The target is ribosome-binding factor A from Chloroflexota.

Target sequence: MAVPTRRQRRVNAVIRQALSELLQRDVADPRIGFATVTDVDTTSDLRQAHVYVSFLGTPEEQKEGLTALRKATSYLRRQLADMVYLRYVPELFIHLDESTERGLRIDRILDDLAISPEQEEE

Starting nanobody, numbered sequentially along the chain: QVKLEESGGGLVQAGRSLRLSCAASEHLSSFSAMGWFRQAPGKERESVAVINIRSGITSYADSVKGRFTISRDNAKKTLYLQMNSLKPEDTAVYYCAARARDSSGYISWGQGTQVTVSS

Predicted structure:
Amino acid sequence: MAVPTRRQRRVNAVIRQALSELLQRDVADPRIGFATVTDVDTTSDLRQAHVYVSFLGTPEEQKEGLTALRKATSYLRRQLADMVYLRYVPELFIHLDESTERGLRIDRILDDLAISPEQEEE
Amino acid sequence: QVKLEESGGGLVQAGRSLRLSCAASEHLSSFSAMGWFRQAPGKERESVAVINIRSGITSYADSVKGRFTISRDNAKKTLYLQMNSLKPEDTAVYYCAARARDSSGYISWGQGTQVTVSS
Repeated sequence: MAVPTRRQRRVNAVIRQALSELLQRDVADPRIGFATVTDVDTTSDLRQAHVYVSFLGTPEEQKEGLTALRKATSYLRRQLADMVYLRYVPELFIHLDESTERGLRIDRILDDLAISPEQEEE
Repeated sequence: QVKLEESGGGLVQAGRSLRLSCAASEHLSSFSAMGWFRQAPGKERESVAVINIRSGITSYADSVKGRFTISRDNAKKTLYLQMNSLKPEDTAVYYCAARARDSSGYISWGQGTQVTVSS
């Protein structure tokens, strides 16, 4: 996985914050009420945003929450357009945040960066 | 910072009722959602009942629909779970959870209260 540019990191943060607010105030589905946006990863062209979301509950409940949230993506994208000052609001793709996979992705990014510093001096 | 304290658990015969309470340290309007979760020994923690604080819309696990009712008293800063027609499979530690309304979305948990349903 390539290291995001400074522009991508900025867009990721803006979208993450806006989606977190939307999930807390505007989504009435209680299956989504405990959802947390844990990460946003935009493509380098800034046209797509991969949104990672954690849910509480059993695996079945997490799947139901994911399905409900995916059905709401058009609404969320429309609301984002009014909340963020982006030239183009990326299309949203919602993924379940499985902590192990997210941790491995973060570790791979850190490994790619470790060559320059004093070698992972934590 | 947010404190949630469950109470009302205990040992009860099947077919009887209990009411759980969850006292919060803040007004319930500070939360976007609140809910009850439970965990039986050797099982994953599962959702029991959830309420969206702003809308009042509720959701229940299929196993408790028609028997359990989530409710709240804003003046007392308390969330309730009325558990009727209890079954041995309802035996678990019951936890209260609340999601902050701010941008952090932090989830606070209570310490849990044991409910044991004997046949």

All structures and binding outcomes here are computer predictions, and none has been measured.

What does Arg54→Tyr/Ala97→Met do to the starting nanobody, our first template? Its Arg54, in CDR2, only grazes target Arg25, while Ala97, in CDR3, rests against target Phe34.

Prediction: The variant ranks far worse, with no reliable bound structure, and the template stays. Methionine may be too long for the space beside Phe34, but the effects of the two substitutions cannot be separated.

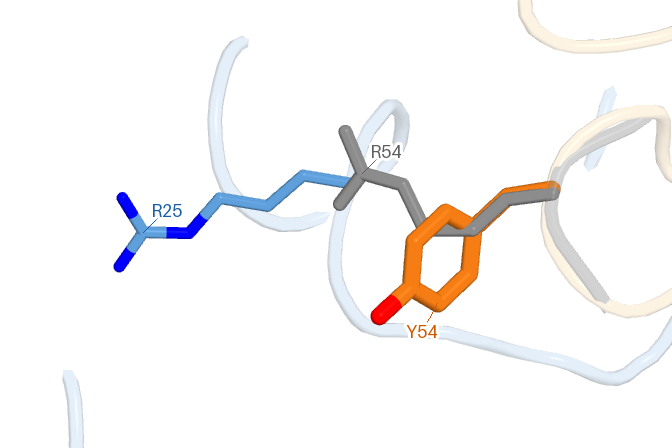
Arg54→Tyr near target Arg25, overlaid on the template's pose, with the old side chain gray, the new one orange and target residues blue. Dashes in these pictures mark polar contacts in a single prediction; only those that persist from model to model count as bonds in the text.

What follows from Asn52→Ile in CDR2, where the asparagine hydrogen-bonds to the backbone of target Val27?

Prediction: Predicted affinity rises, and this variant becomes the template. Ile52 lies against target Ala28, Asp29 and Pro30, and binder Arg99 gains a hydrogen bond to the target's Phe34 backbone, although contacts with target Pro59 and Leu56 are lost elsewhere. Covering this loop with a nonpolar side chain is probably worth more than the original hydrogen bond.

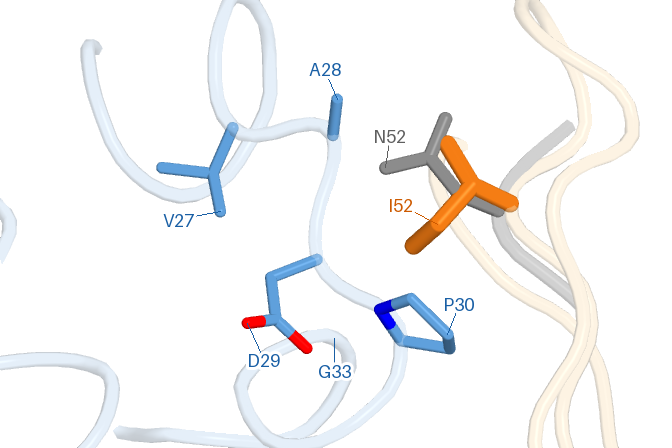
Asn52→Ile beside target Val27 to Pro30, with the old binder overlaid on the variant's pose.

How does Ala33→Pro fare in CDR1, where the alanine sits against target Gly33 and Phe34?

Prediction: It is expected to be a weaker binder, so the template is kept. Proline touches the same residues, but the nanobody shifts and its Ile52 loses contact with target Ala28 and Asp29. The rigid ring may alter how CDR1 seats, at a cost to the neighbouring loop.

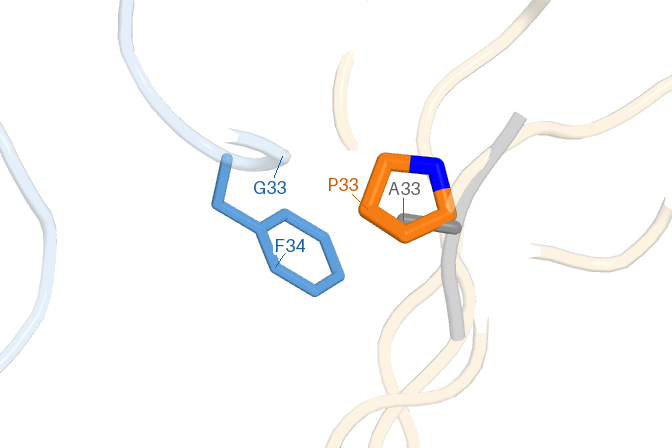
Ala33→Pro beside target Gly33 and Phe34.

Val50, in the binder's CDR2, contacts both Pro30 and Phe34 of the target. What is the effect of Val50→Tyr?

Prediction: The variant ranks far worse and is dropped. No convincing complex emerges. Valine probably fills the available space already, leaving too little for an aromatic ring and its hydroxyl.

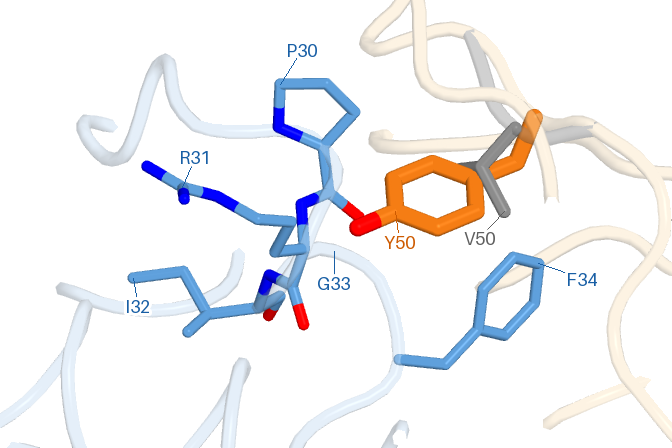
Val50→Tyr near target Pro30 to Phe34, overlaid on the template's pose.

What happens with Ile52→Leu/Arg101→His? The binder's Ile52 covers target Ala28, Asp29 and Pro30, while Arg101, in CDR3, just brushes target Gln24 and Arg25.

Prediction: Predicted affinity is about the same, and the template stands. Leucine covers the same stretch, and histidine still skims Gln24. Binder Arg99 loses some contacts while Asp102 and Ile107 gain others. Position 52 seems to accept either branched hydrophobic residue, and Arg101 appears dispensable.

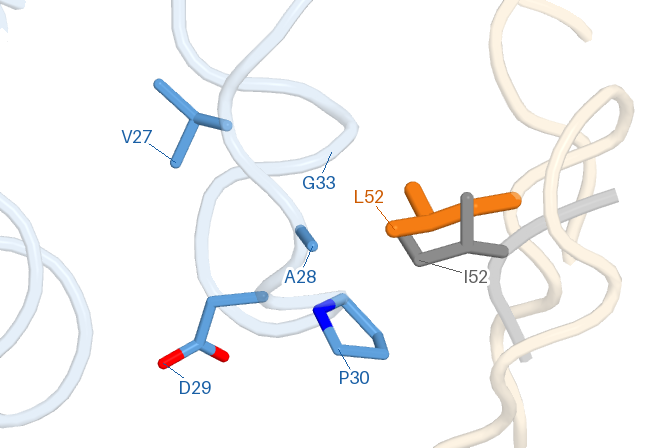
Ile52→Leu beside target Val27 to Pro30.

Where does Ser32→Ile/Ser103→Asn rank? Ser32, in CDR1, touches and hydrogen-bonds to target Gln24, and Ser103, in CDR3, lies at the fringe of target Gln17, Ser20 and Glu21.

Prediction: It ranks worse and is not carried forward. Ile32 contacts target Gln24 and Val27, and the Asn103 backbone hydrogen-bonds to Gln24. However, the serine's hydrogen bond is gone, and binder Arg99 loses its contact with Gln24 and its bond to the Phe34 backbone. Crowding around Gln24 is a possible cause, and either substitution could be responsible.

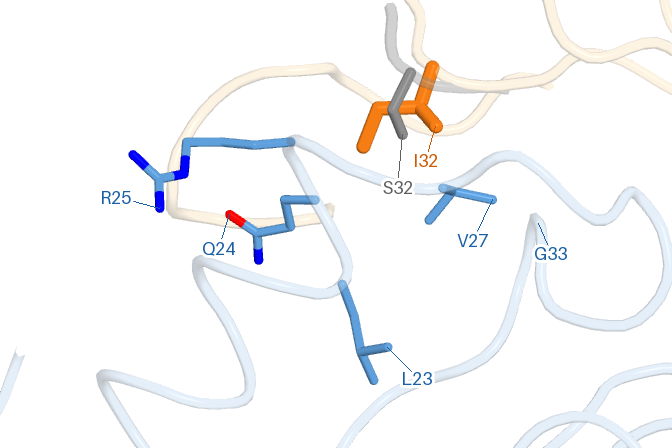
Ser32→Ile near target Gln24 and Val27.

What does Ala33→Gly do, given that the binder's alanine meets target Gly33 and Phe34?

Prediction: Predicted affinity falls sharply, with no dependable binding mode, and the template is retained. Glycine removes the methyl group and may loosen CDR1. Together with the proline result, this suggests a need for a small side chain on an ordinary backbone.

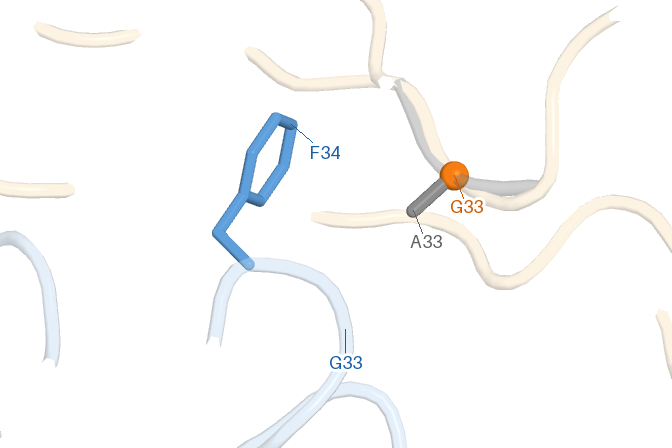
Ala33→Gly near target Gly33 and Phe34, overlaid on the template's pose.

The binder's Gly35, in CDR1, makes only slight contact with target Phe34. What comes of Gly35→Met?

Prediction: A much weaker binder is expected, and the variant is set aside. It cannot be placed on the target with confidence. The absence of a side chain here may be what leaves room for the Phe34 ring.

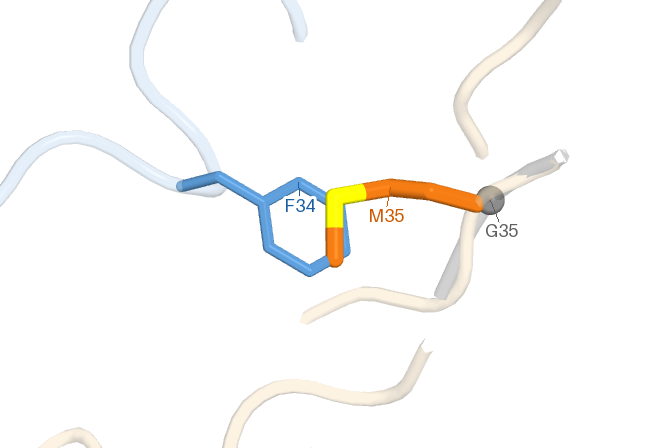
Gly35→Met near target Phe34, overlaid on the template's pose.

How does the nanobody respond to Ala97→Gly, at a CDR3 position that rests on target Phe34?

Prediction: This variant ranks far worse and yields no trustworthy complex, leaving the template in place. As a lone substitution, it shows that Ala97 matters in the predictions. Its methyl group probably helps line the space around Phe34 or steadies the base of CDR3.

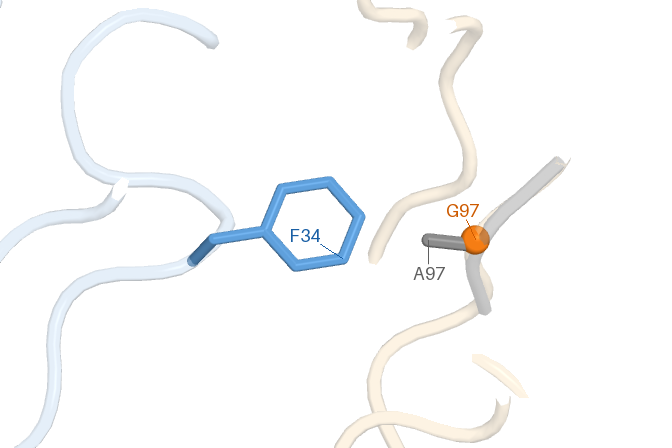
Ala97→Gly near target Phe34, overlaid on the template's pose.

What about Ile52→Ser, where the binder's isoleucine lies along target Ala28, Asp29 and Pro30?

Prediction: Predicted affinity drops steeply, no bound arrangement is credible, and Ile52 stays. Serine is probably too short and polar to cover the loop. The longer asparagine could at least reach the Val27 backbone, while isoleucine and leucine supply a broad nonpolar surface.

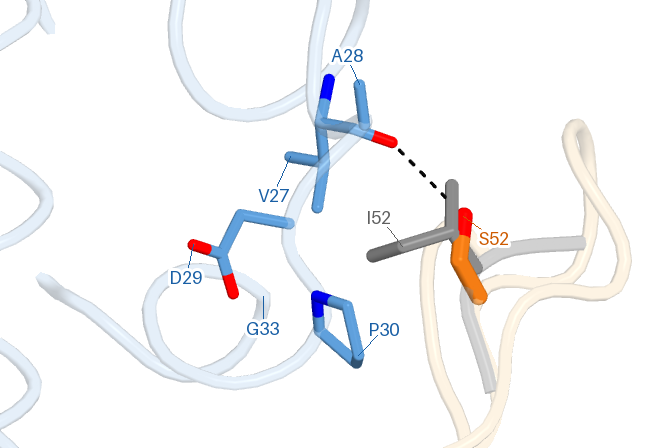
Ile52→Ser near target Val27 to Pro30.

Ser55, in CDR2, scarcely reaches target Ala28. What results from Ser55→Trp?

Prediction: The variant is expected to be a stronger binder and takes over as the template. Tryptophan rests on target Asp26 and Ala28. Binder Glu44 and Ile107 regain their contacts with target Pro59 and Leu56, while Arg99 loses a hydrogen bond to target Thr36. This edge of the interface seems open enough for a large ring to add contact without displacing the centre.

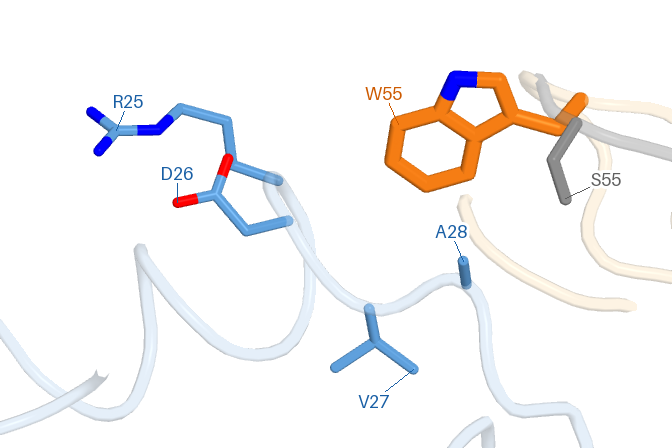
Ser55→Trp beside target Arg25 to Ala28.

What is the outcome of Gly35→Val, where the binder's glycine lies just within reach of target Phe34?

Prediction: It ranks far worse, with no settled position on the target, so the template holds. Compact valine fares as poorly as long methionine, supporting the inference that there is little room for a side chain here.

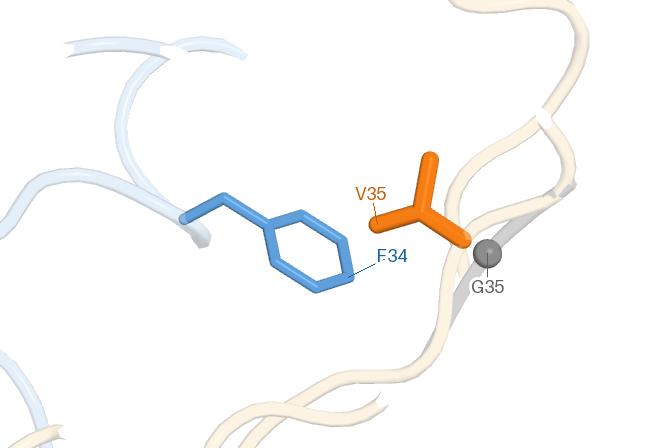
Gly35→Val near target Phe34, overlaid on the template's pose.

How does Ala97→Phe/Ser104→Lys compare with the template? Both are in CDR3, with Ala97 against target Phe34 and Ser104 lightly touching target Thr36.

Prediction: Predicted affinity falls a long way, no reliable complex forms, and the variant is discarded. The lysine may contribute, but both variants that enlarge position 97 do badly, as does the one that shrinks it. That pattern is consistent with an alanine-sized space.

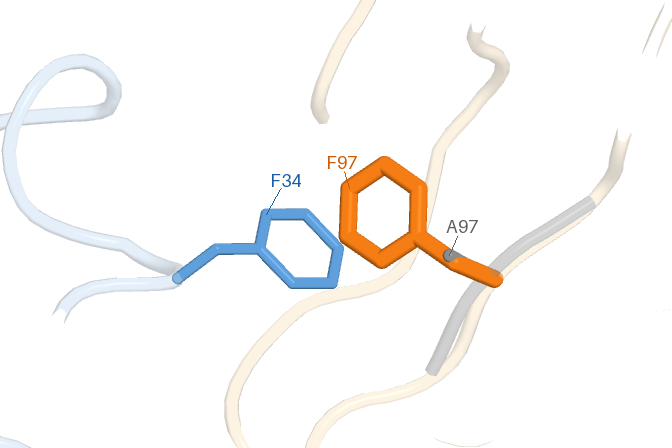
Ala97→Phe near target Phe34, overlaid on the template's pose.

What does Ser32→Ala/Arg54→Lys change? In the current template, Ser32 touches target Gln24, and Arg54 hydrogen-bonds to the backbone of target Arg25.

Prediction: The ranking is essentially unchanged, and so is the template. Alanine keeps the Gln24 contact, while lysine only grazes Arg25. Binder Arg99 recovers its bond to target Thr36, but Trp55 leaves target Asp26 and Ile107 leaves target Leu56. Neither the serine hydroxyl nor the Arg54 hydrogen bond appears essential.

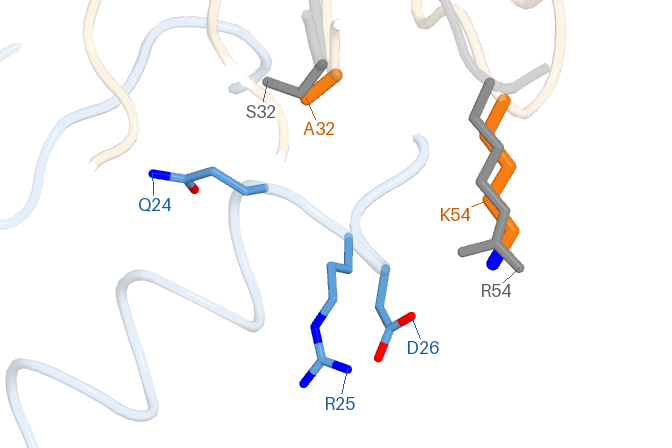
Ser32→Ala/Arg54→Lys near target Gln24, Arg25 and Asp26.

What is expected of Arg54→Met/Ala100→Gln? The binder's Arg54 bonds to the target's Arg25 backbone, and Ala100, in CDR3, makes marginal contact with target Gln24.

Prediction: The variant should be a much weaker binder and is not kept. There is no dependable structure whose contacts could explain this. Position 54 may prefer a positive residue, or glutamine may crowd Gln24. The tyrosine tried earlier at 54 also came with another substitution, so the question stays open.

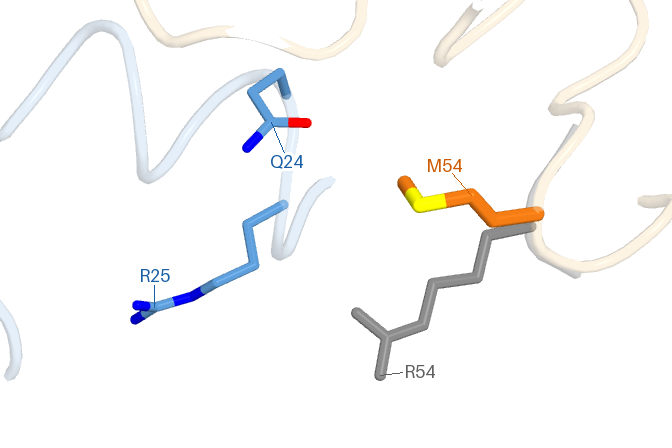
Arg54→Met near target Gln24 and Arg25, overlaid on the template's pose.

The binder's Ser103 now hydrogen-bonds to Gln17, on a target helix. What follows from Ser103→Pro?

Prediction: Predicted affinity holds about level, and the template remains. Proline leans against Gln17 in place of the hydrogen bond. That bond, at the rim of the interface, probably contributes little or is offset by the new contact.

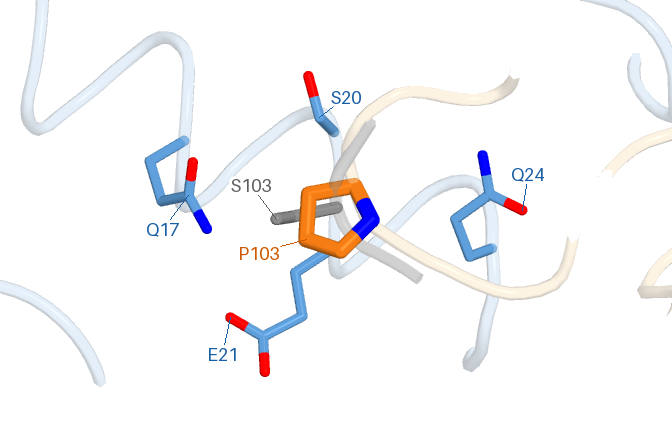
Ser103→Pro near target Gln17, Ser20, Glu21 and Gln24.

What does Ile57→Ser/Ser59→Gly do in CDR2, where both original residues rest against target Pro30?

Prediction: The variant ranks better and becomes the template. Ser57 hydrogen-bonds to the backbone of target Ala28, Gly59 retains only a light contact with Pro30, and binder Trp55 no longer lies on target Asp26. Smaller residues may let CDR2 settle more comfortably against the target loop, though neither substitution can be credited alone.

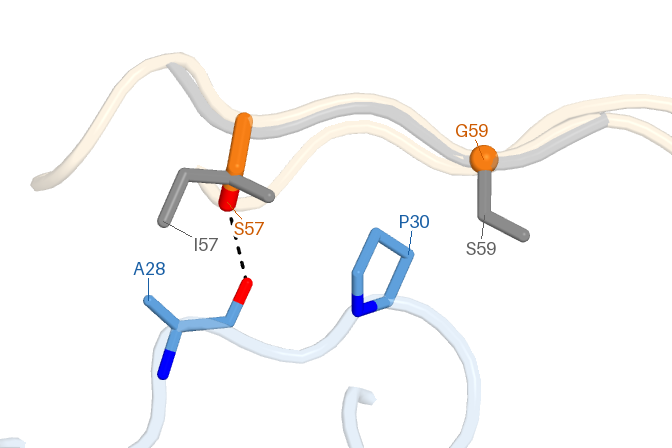
Ile57→Ser/Ser59→Gly beside target Ala28 and Pro30, with the old binder overlaid on the variant's pose.

The best design overall carries Asn52→Ile/Ser55→Trp/Ile57→Ser/Ser59→Gly, all in CDR2. It ranks far better than the starting nanobody, although confidence in its predicted interface is only moderate.

Final sequence: QVKLEESGGGLVQAGRSLRLSCAASEHLSSFSAMGWFRQAPGKERESVAVIIIRWGSTGYADSVKGRFTISRDNAKKTLYLQMNSLKPEDTAVYYCAARARDSSGYISWGQGTQVTVSS

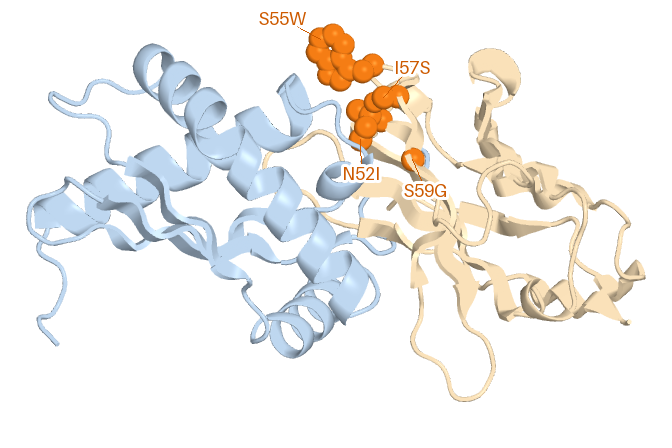
The whole final complex, with the target pale blue, the binder pale orange and side chains that differ from the start shown as orange spheres.

The predictions favor a close fit around target Phe34. Binder Ala33, Val50 and Ala97 supply small nonpolar side chains, and Gly35 appears to leave room for the ring. Phe37, Arg99 and Ile107 complete the surroundings, while Phe37, Ile107 and Trp109 also cover target Leu56. Arg99 and Asp102 add hydrogen bonds to the target's Ala35 backbone and to Gln24, respectively. None of these last five binder residues was varied, so their importance is inferred from contacts alone.

Along the target's Arg25 to Pro30 stretch, the predictions favor isoleucine or leucine at binder position 52, tryptophan at 55, and serine at 57 paired with glycine at 59. This combines nonpolar contact with hydrogen bonds to exposed target backbone. Toward the rim, conservative substitutions at 32 and 54, histidine at 101 and proline at 103 are tolerated in the variants tried.

The predictions argue against added bulk at binder positions 35 and 50, and probably at 97. They also disfavor glycine at 33 or 97, proline at 33, and a short polar side chain at 52.